The target is a ribbon-helix-helix domain-containing protein.

Target sequence: MRGIDGNARHRQGVGSPRVDPFRRDFDMAQAGPVSRSVRLNGFATCLRLEVVYWRILERIAQANRCSVSAVLSYVDREVHLRHGGVRNFSGLVRVICVTWLQEARDVH

Starting nanobody, numbered sequentially along the chain: QLQLVESGGGLVQAGGSMRLSCAASGSTFSFGMGWHRQAPGKQRELVAAIFIGGTKYDDSVKGRFTISRDNTKNTVYLQMNSLKVEDTAVYYCARSFLGFQGPRYWGQGTQVTVSS

The two are predicted to dock like this:
């Protein structure tokens, strides 16, 4: 069991840099969990993701000219067809959101 | 690294049909799929794409071209019917992750020449 290492100190002139993840523009509300009922390929399911991921999913849906439910259904079907499924669908969705953002930056 | 290989190009008379194939080899997955073309002296342009919400076609090819995919073979197809001389171009297979605005991965292209 590991605690989070979060206490940074600044020291002038010596190589001990620290990074503060809670900069003034960090929006803590984006870390709030949100559960939504979604229909995945004919089955109703409850999916819990942090706000930031629901926002990324909306952008993916817009780029694909479909609903968020359609994006999630597509991911679910493709992972079953290609990999036989996944144990942690929420985890897969988060990885997909991050991967999508990384690719989007490279295209610009 | 994803590699895209186009096949099926060549010479065809106007009014004819041709089917292009694009197989991905090596890794991995990509969700956005499409075909682009570049005629001599022109910029590369989108011909057809598959999005999660459906397909998109350039207006000049609607009703004549059909894009499709085979999920099990990781292959995308472009069926081209009623070909016109102005369809002459190098056709490129393109892939992107989840329908990003610009393709990230390109094939080397296959020449389609439509003779009158």

All structures and binding outcomes described here are computed predictions, and none has been measured.

The first step changes binder Phe51 to Met in CDR2 and Phe100 to Ser in CDR3. The starting design has no reliable pose, so neither phenylalanine has assignable contacts. In this binder, the replacements boost predicted binding, and the variant becomes the incumbent. Met51 lies against target Asn64 and Arg65, and Ser100 against target Trp100, Glu103 and Ala104. Shedding aromatic bulk may let the loops settle, though neither replacement can be credited alone.

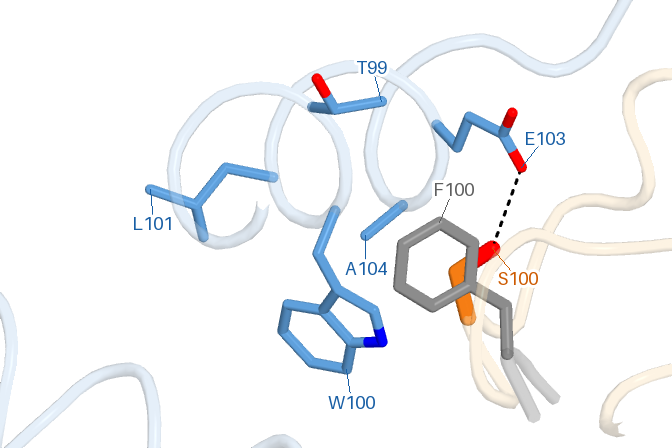
Binder Phe100 to Ser, with the old side chain gray, the new one orange, and target residues including Trp100, Glu103 and Ala104 blue. Dashes in these pictures mark polar contacts in a single prediction; a bond that most other predictions lack is treated as absent in the text.

The next step changes Gly32 to Pro in CDR1, where the glycine makes no consistent target contact. The variant looks like a better binder than the incumbent in the prediction, and is carried forward. Pro32 only grazes target Asn64, while binder Phe97 loses a backbone hydrogen bond and Ser100 some packing. The contacts do not explain the gain; proline may stiffen the loop in a useful shape.

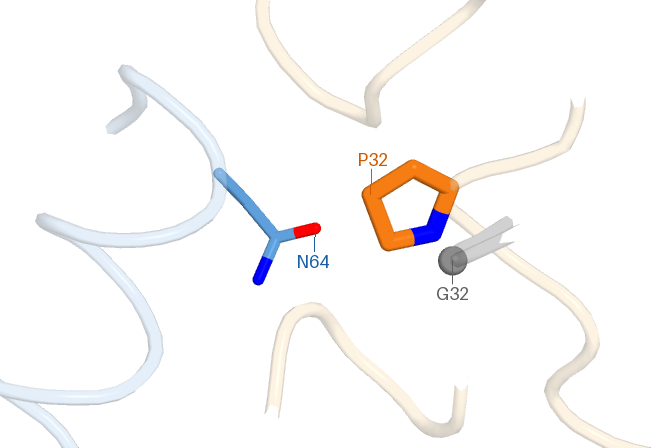
Binder Gly32 to Pro beside target Asn64.

Binder Pro32 to Thr is then paired with Ile52 to Asn in CDR2. The proline grazes target Asn64, and the isoleucine nestles among target Asn64, Cys66, Ala70, Val71 and Tyr74. Checked in silico, the pair looks like a major downgrade, and the incumbent stays. No dependable pose emerges, plausibly because a polar amide suits this largely nonpolar patch poorly, though losing proline may also matter.

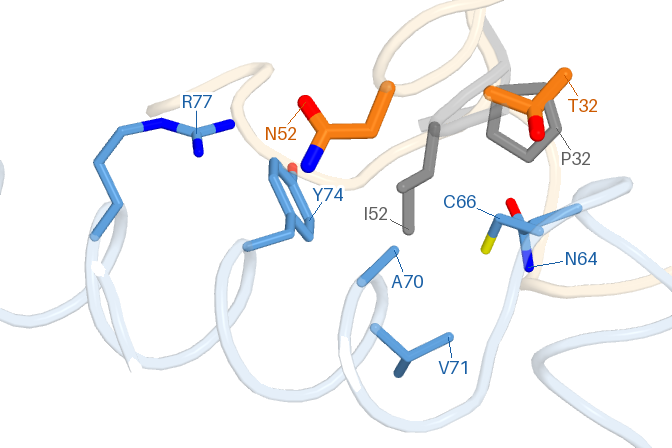
Binder Ile52 to Asn and Pro32 to Thr, laid onto the earlier pose near target Asn64, Val71 and Tyr74.

Next come Ser30 to Asn in CDR1 and Ser100 to Trp in CDR3. The Ser30 backbone hydrogen-bonds to target Tyr74, while Ser100 rests on target Trp100 and hydrogen-bonds to Glu103. Modelled binding moves sharply downward relative to the incumbent. The variant cannot be placed reliably; both replacements add bulk, so crowding at either site is possible.

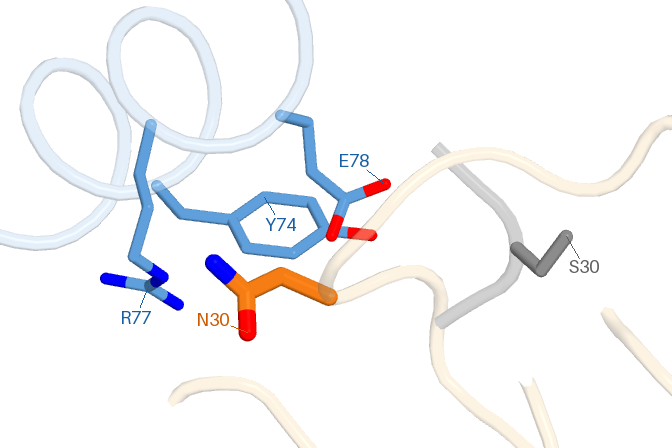
Binder Ser30 to Asn, laid onto the earlier pose near target Tyr74, Arg77 and Glu78.

The following step changes Gly53 to Trp in CDR2 and Gly102 to Ser in CDR3. Gly53 shares a backbone-to-backbone hydrogen bond with target Asn64, and Gly102 brushes target Glu103, Ala104 and Val107. Upon these replacements, the complex is predicted to form far less readily. No clear pose remains. An indole may obstruct the close backbone approach, although its effect is not isolated.

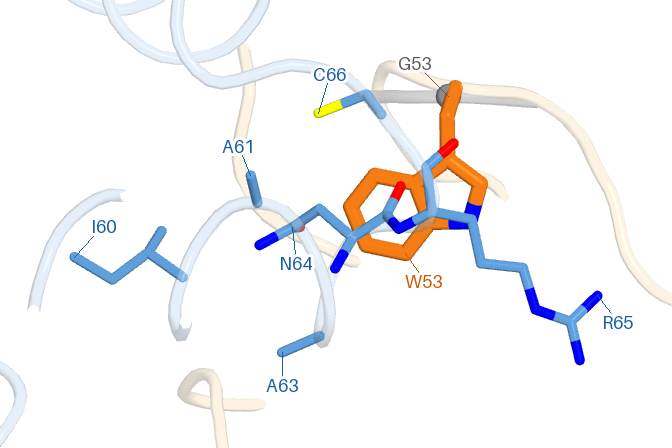
Binder Gly53 to Trp, laid onto the earlier pose near target Ala63, Asn64 and Arg65.

Within CDR3, Leu98 to Tyr accompanies Gly102 to Val. Leu98 leans on target Tyr74 and hydrogen-bonds through its backbone to target Asn64 and Trp100; Gly102 makes only its glancing contacts. With these replacements in the binder, expected affinity falls steeply. There is no trustworthy pose, and either larger side chain might distort the loop.

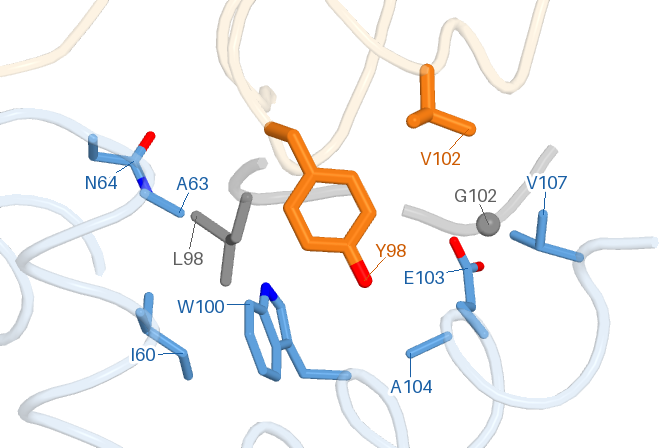
Binder Leu98 to Tyr and Gly102 to Val, laid onto the earlier pose near target Asn64, Trp100 and Glu103.

Another step combines Phe31 to Leu in CDR1 with Met51 to Val in CDR2. The phenylalanine lies against target Tyr74 and the methionine against target Arg65. In this binder, the pair greatly reduces predicted binding. The pose becomes uncertain although both residues remain hydrophobic, which suggests that shape or reach matters at one site or both.

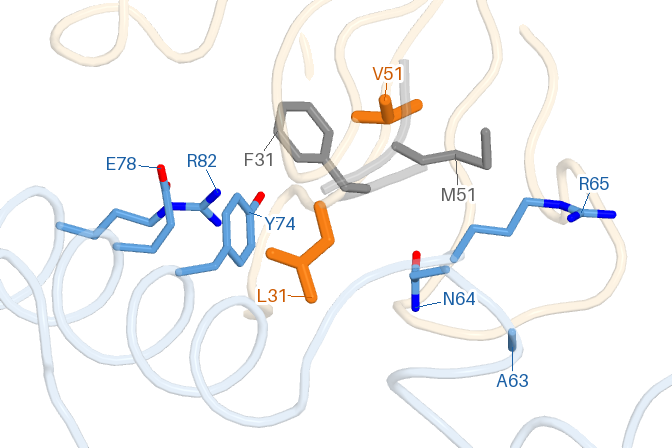
Binder Phe31 to Leu and Met51 to Val, with target Asn64, Arg65 and Tyr74.

Binder Ser30 to Gly is next combined with Gln101 to Ser in CDR3. Ser30 has its backbone hydrogen bond to target Tyr74, and Gln101 skims target Glu103, Ala104 and Val107. As modelled, the variant looks like a better binder than the incumbent, and both replacements are kept. Gly30 preserves the backbone bond, and Ser101 has no persistent contact. Target Glu103 gains packing from binder Ser100, plus a salt bridge and a hydrogen bond to its backbone from binder Arg104. The benefit may therefore be indirect, with smaller residues letting their neighbours seat better.

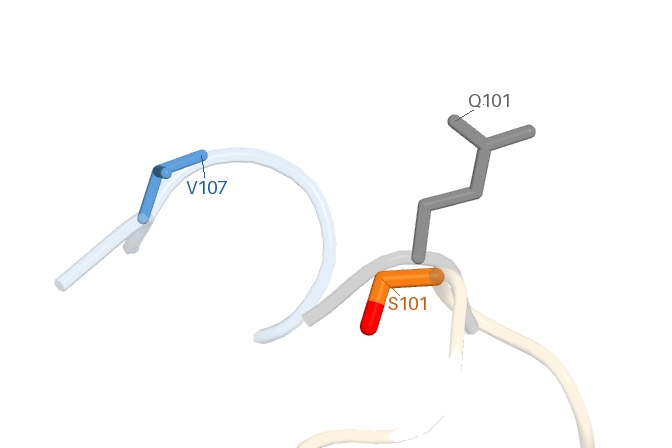
Binder Gln101 to Ser beside target Val107.

The next replacements are Phe29 to His in CDR1 and Phe97 to Thr in CDR3. Phe29 sits among target Tyr74, Val75, Glu78, Val79 and Ile96, and Phe97 against target Ile96, Thr99, Trp100 and Glu103. In silico, this looks like a severe downgrade. The pose shifts: His29 touches target Tyr74 and hydrogen-bonds to Arg82, while Thr97 scarcely reaches target Ala63 and Ala104. The more polar residues probably cannot replace the nonpolar surface that the two rings bury.

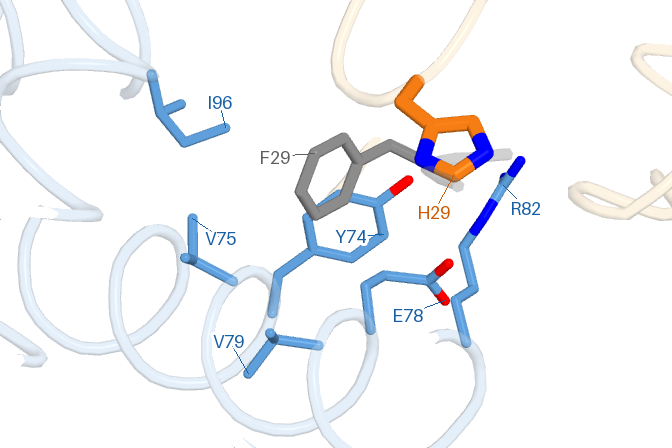
Binder Phe29 to His among target Tyr74, Val75, Val79, Arg82 and Ile96.

Binder Leu98 to Phe is tried alone, at the CDR3 residue that leans on target Tyr74. Computed binding moves downward relative to the incumbent. Phe98 keeps the backbone bonds to target Asn64 and Trp100 and extends its packing to target Ile60, Val75 and Ile96. These contacts do not account for the loss, though an aromatic ring may fit with strain, consistent with the earlier tyrosine variant.

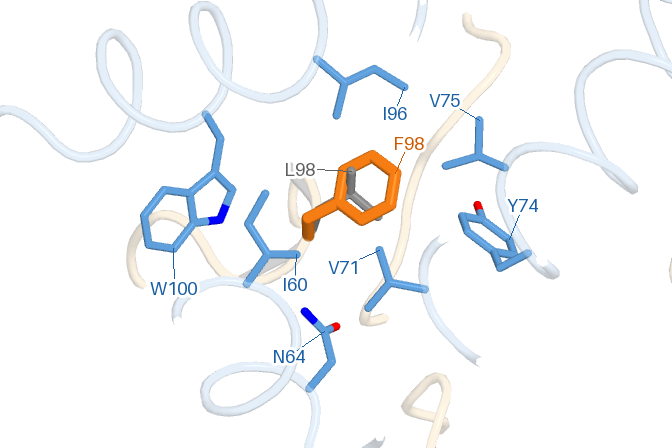
Binder Leu98 to Phe among target Ile60, Tyr74, Val75 and Ile96.

Thr28 to Asn in CDR1 comes with Gly99 to Ser in CDR3. Thr28 hydrogen-bonds to target His83 and, through its backbone, to Arg82; Gly99 lightly touches target Ala63, Asn64 and Trp100. Upon this change, the complex is expected to form much less readily. Asn28 keeps the backbone bond but merely rests against His83, and Ser99 contacts Ala63 and hydrogen-bonds to Asn64. Despite some gains elsewhere, binder Phe29, Met51 and Gly53 lose contacts, suggesting that the new interactions displace more useful ones.

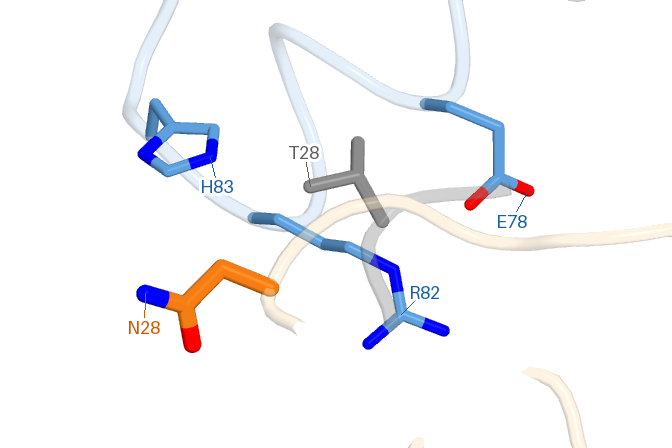
Binder Thr28 to Asn beside target Glu78, Arg82 and His83.

In CDR3, Phe97 to Tyr is joined by Arg104 to Tyr. Phe97 covers the patch around target Ile96 and Trp100, while Arg104 forms a salt bridge with target Glu103 and hydrogen-bonds to the backbones of Glu103 and Asp106. The modelled variant looks like a worse binder than the incumbent. In a shifted pose, Tyr97 only grazes target Ala104 and Tyr104 finds no lasting partner. The lost charge pair, a hydroxyl on a largely nonpolar patch, or both may be responsible.

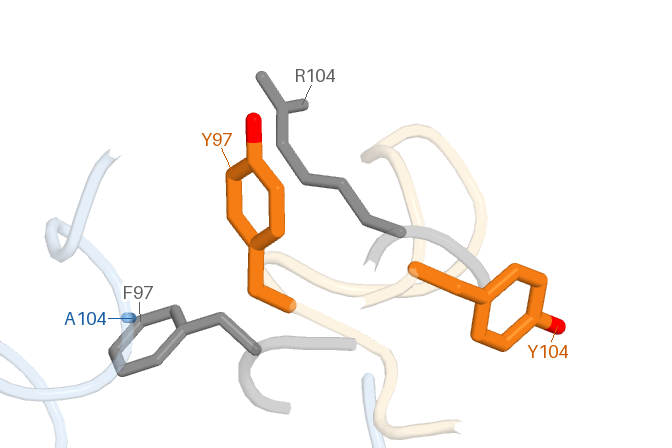
Binder Arg104 to Tyr and Phe97 to Tyr near target Ala104, with the old binder laid onto the new pose.

Binder Phe29 to Tyr adds a hydroxyl to the ring lodged by target Val75, Val79 and Ile96. Checked computationally, it looks like a large downgrade. No credible pose remains. As with histidine, the likely difficulty is placing a polar group in a hydrophobic site, here with extra length as well.

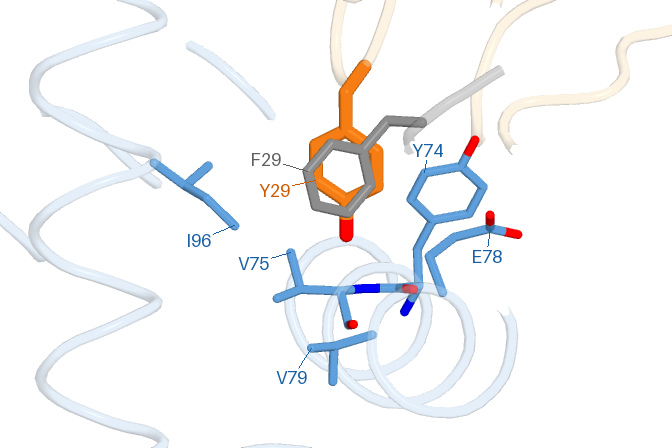
Binder Phe29 to Tyr among target Tyr74, Val75, Glu78, Val79 and Ile96.

Binder Gly30 to Met puts a long side chain where only the backbone engages target Tyr74. Per the model, binding moves far downward. The backbone bond survives, but binder Thr28 loses its bond to target His83, and Phe29 its packing against target Tyr74 and Val75. Bulk here appears to unseat the neighbouring residues, which also fits the asparagine variant.

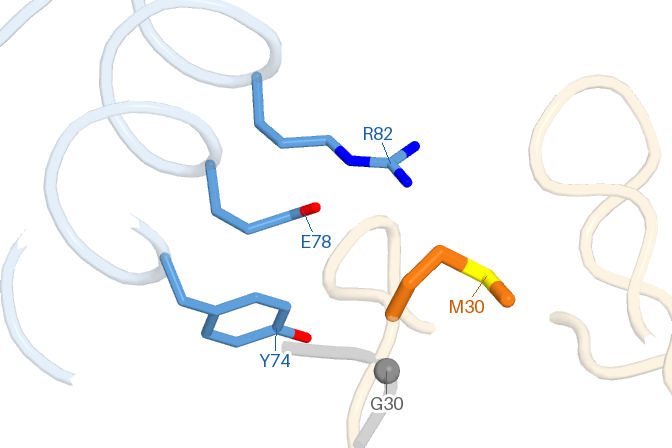
Binder Gly30 to Met beside target Tyr74, Glu78 and Arg82.

Binder Thr28 to Ser is paired with Ser100 to Phe. The threonine bonds to target Arg82 and His83, and the serine touches target Trp100, Glu103 and Ala104. With these replacements, the predicted complex forms far less readily. Ser28 hardly reaches Arg82, Phe100 lies against target Trp100, Glu103 and Val107, and binder Phe29 loses its packing with target Tyr74. Threonine's methyl may help orient its hydrogen bonds, though renewed bulk at binder position 100 could also contribute.

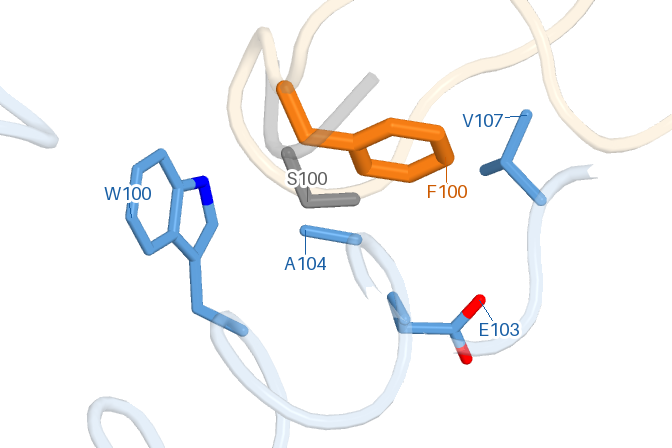
Binder Ser100 to Phe beside target Trp100, Glu103, Ala104 and Val107.

Binder Pro32 to Thr now appears alone, at the position grazing target Asn64. With it in the binder, predicted affinity falls. Thr32 makes the same light contact, but binder Thr28 and Phe29 exchange contacts with target His83, Tyr74 and Val75 for ones with Arg82. This supports a loop-shaping role for proline and suggests that Ile52 to Asn contributed to the larger loss earlier.

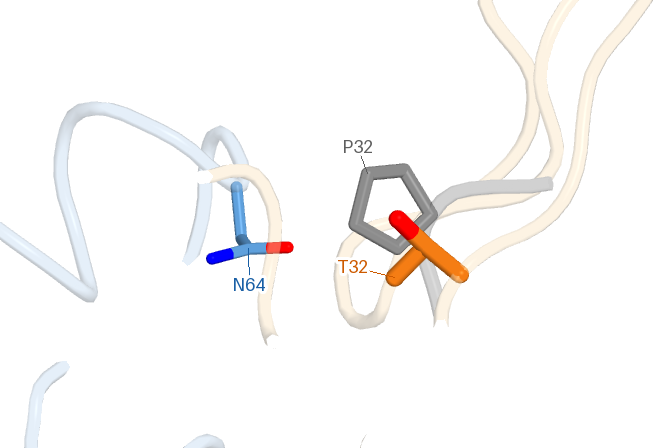
Binder Pro32 to Thr beside target Asn64.

Binder Ile52 to Arg is combined with Phe97 to Tyr. The isoleucine occupies the patch around target Ala70 and Val71, and the phenylalanine that around target Ile96 and Trp100. In this binder, the pair strongly reduces computed binding. The variant has no reliable placement. Burying a charge at position 52 is probably costly, and the tyrosine may add to the penalty.

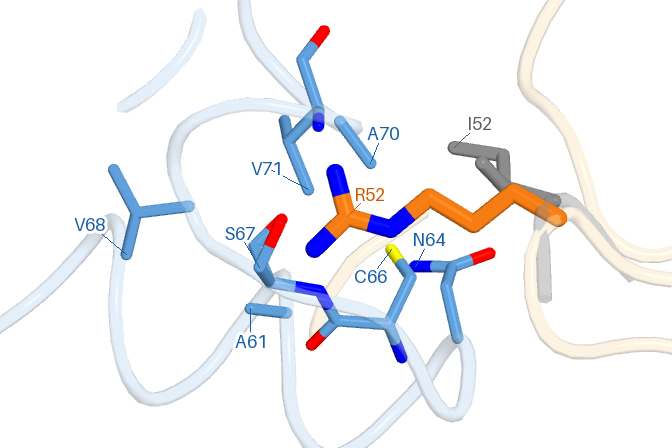
Binder Ile52 to Arg, laid onto the earlier pose near target Asn64, Cys66, Ala70 and Val71.

Binder Ser100 to Glu alters the residue resting against target Trp100, Glu103 and Ala104. The variant is predicted to be a far worse binder than the incumbent. No convincing pose is found. Repulsion from target Glu103 is plausible, but size is the explanation that also covers the tryptophan and phenylalanine variants.

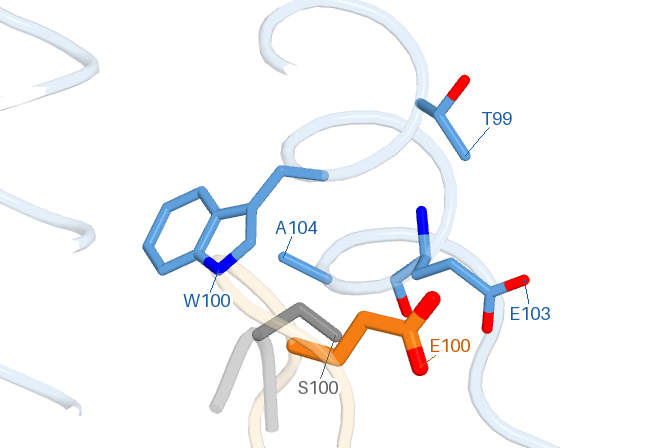
Binder Ser100 to Glu, laid onto the earlier pose near target Thr99, Trp100, Glu103 and Ala104.

The best design overall carries Ser30 to Gly, Gly32 to Pro, Phe51 to Met, Phe100 to Ser and Gln101 to Ser. It is predicted to bind far better than the start, with moderate confidence in the modelled interface.

Final sequence: QLQLVESGGGLVQAGGSMRLSCAASGSTFGFPMGWHRQAPGKQRELVAAIMIGGTKYDDSVKGRFTISRDNTKNTVYLQMNSLKVEDTAVYYCARSFLGSSGPRYWGQGTQVTVSS

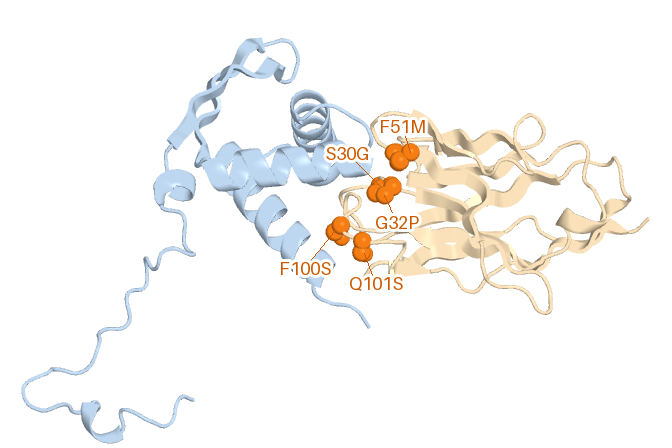
The whole final complex, with the target pale blue, the binder pale orange, and side chains that differ from the start as orange spheres.

Against this target, the predictions favor closely fitted hydrophobic side chains on the helices: binder Phe29 by target Val75, Val79 and Ile96, binder Phe97 by target Ile96 and Trp100, and binder Phe31, Ile52 and Leu98 around target Tyr74. Binder Met51 adds packing at target Asn64 and Arg65. Polar support comes from binder Thr28 at target Arg82 and His83, binder Arg104 at target Glu103, and the backbones of binder Gly30, Gly53 and Leu98.

Within the binder loops, the predictions favor proline at 32 and small residues at 30 and 100. They disfavor polar rings at 29, an aromatic at 98, and bulk or negative charge at 100. On the less direct evidence of paired replacements, they also disfavor polar groups at 52 and 97 and side chains in place of the glycines at 53, 99 and 102.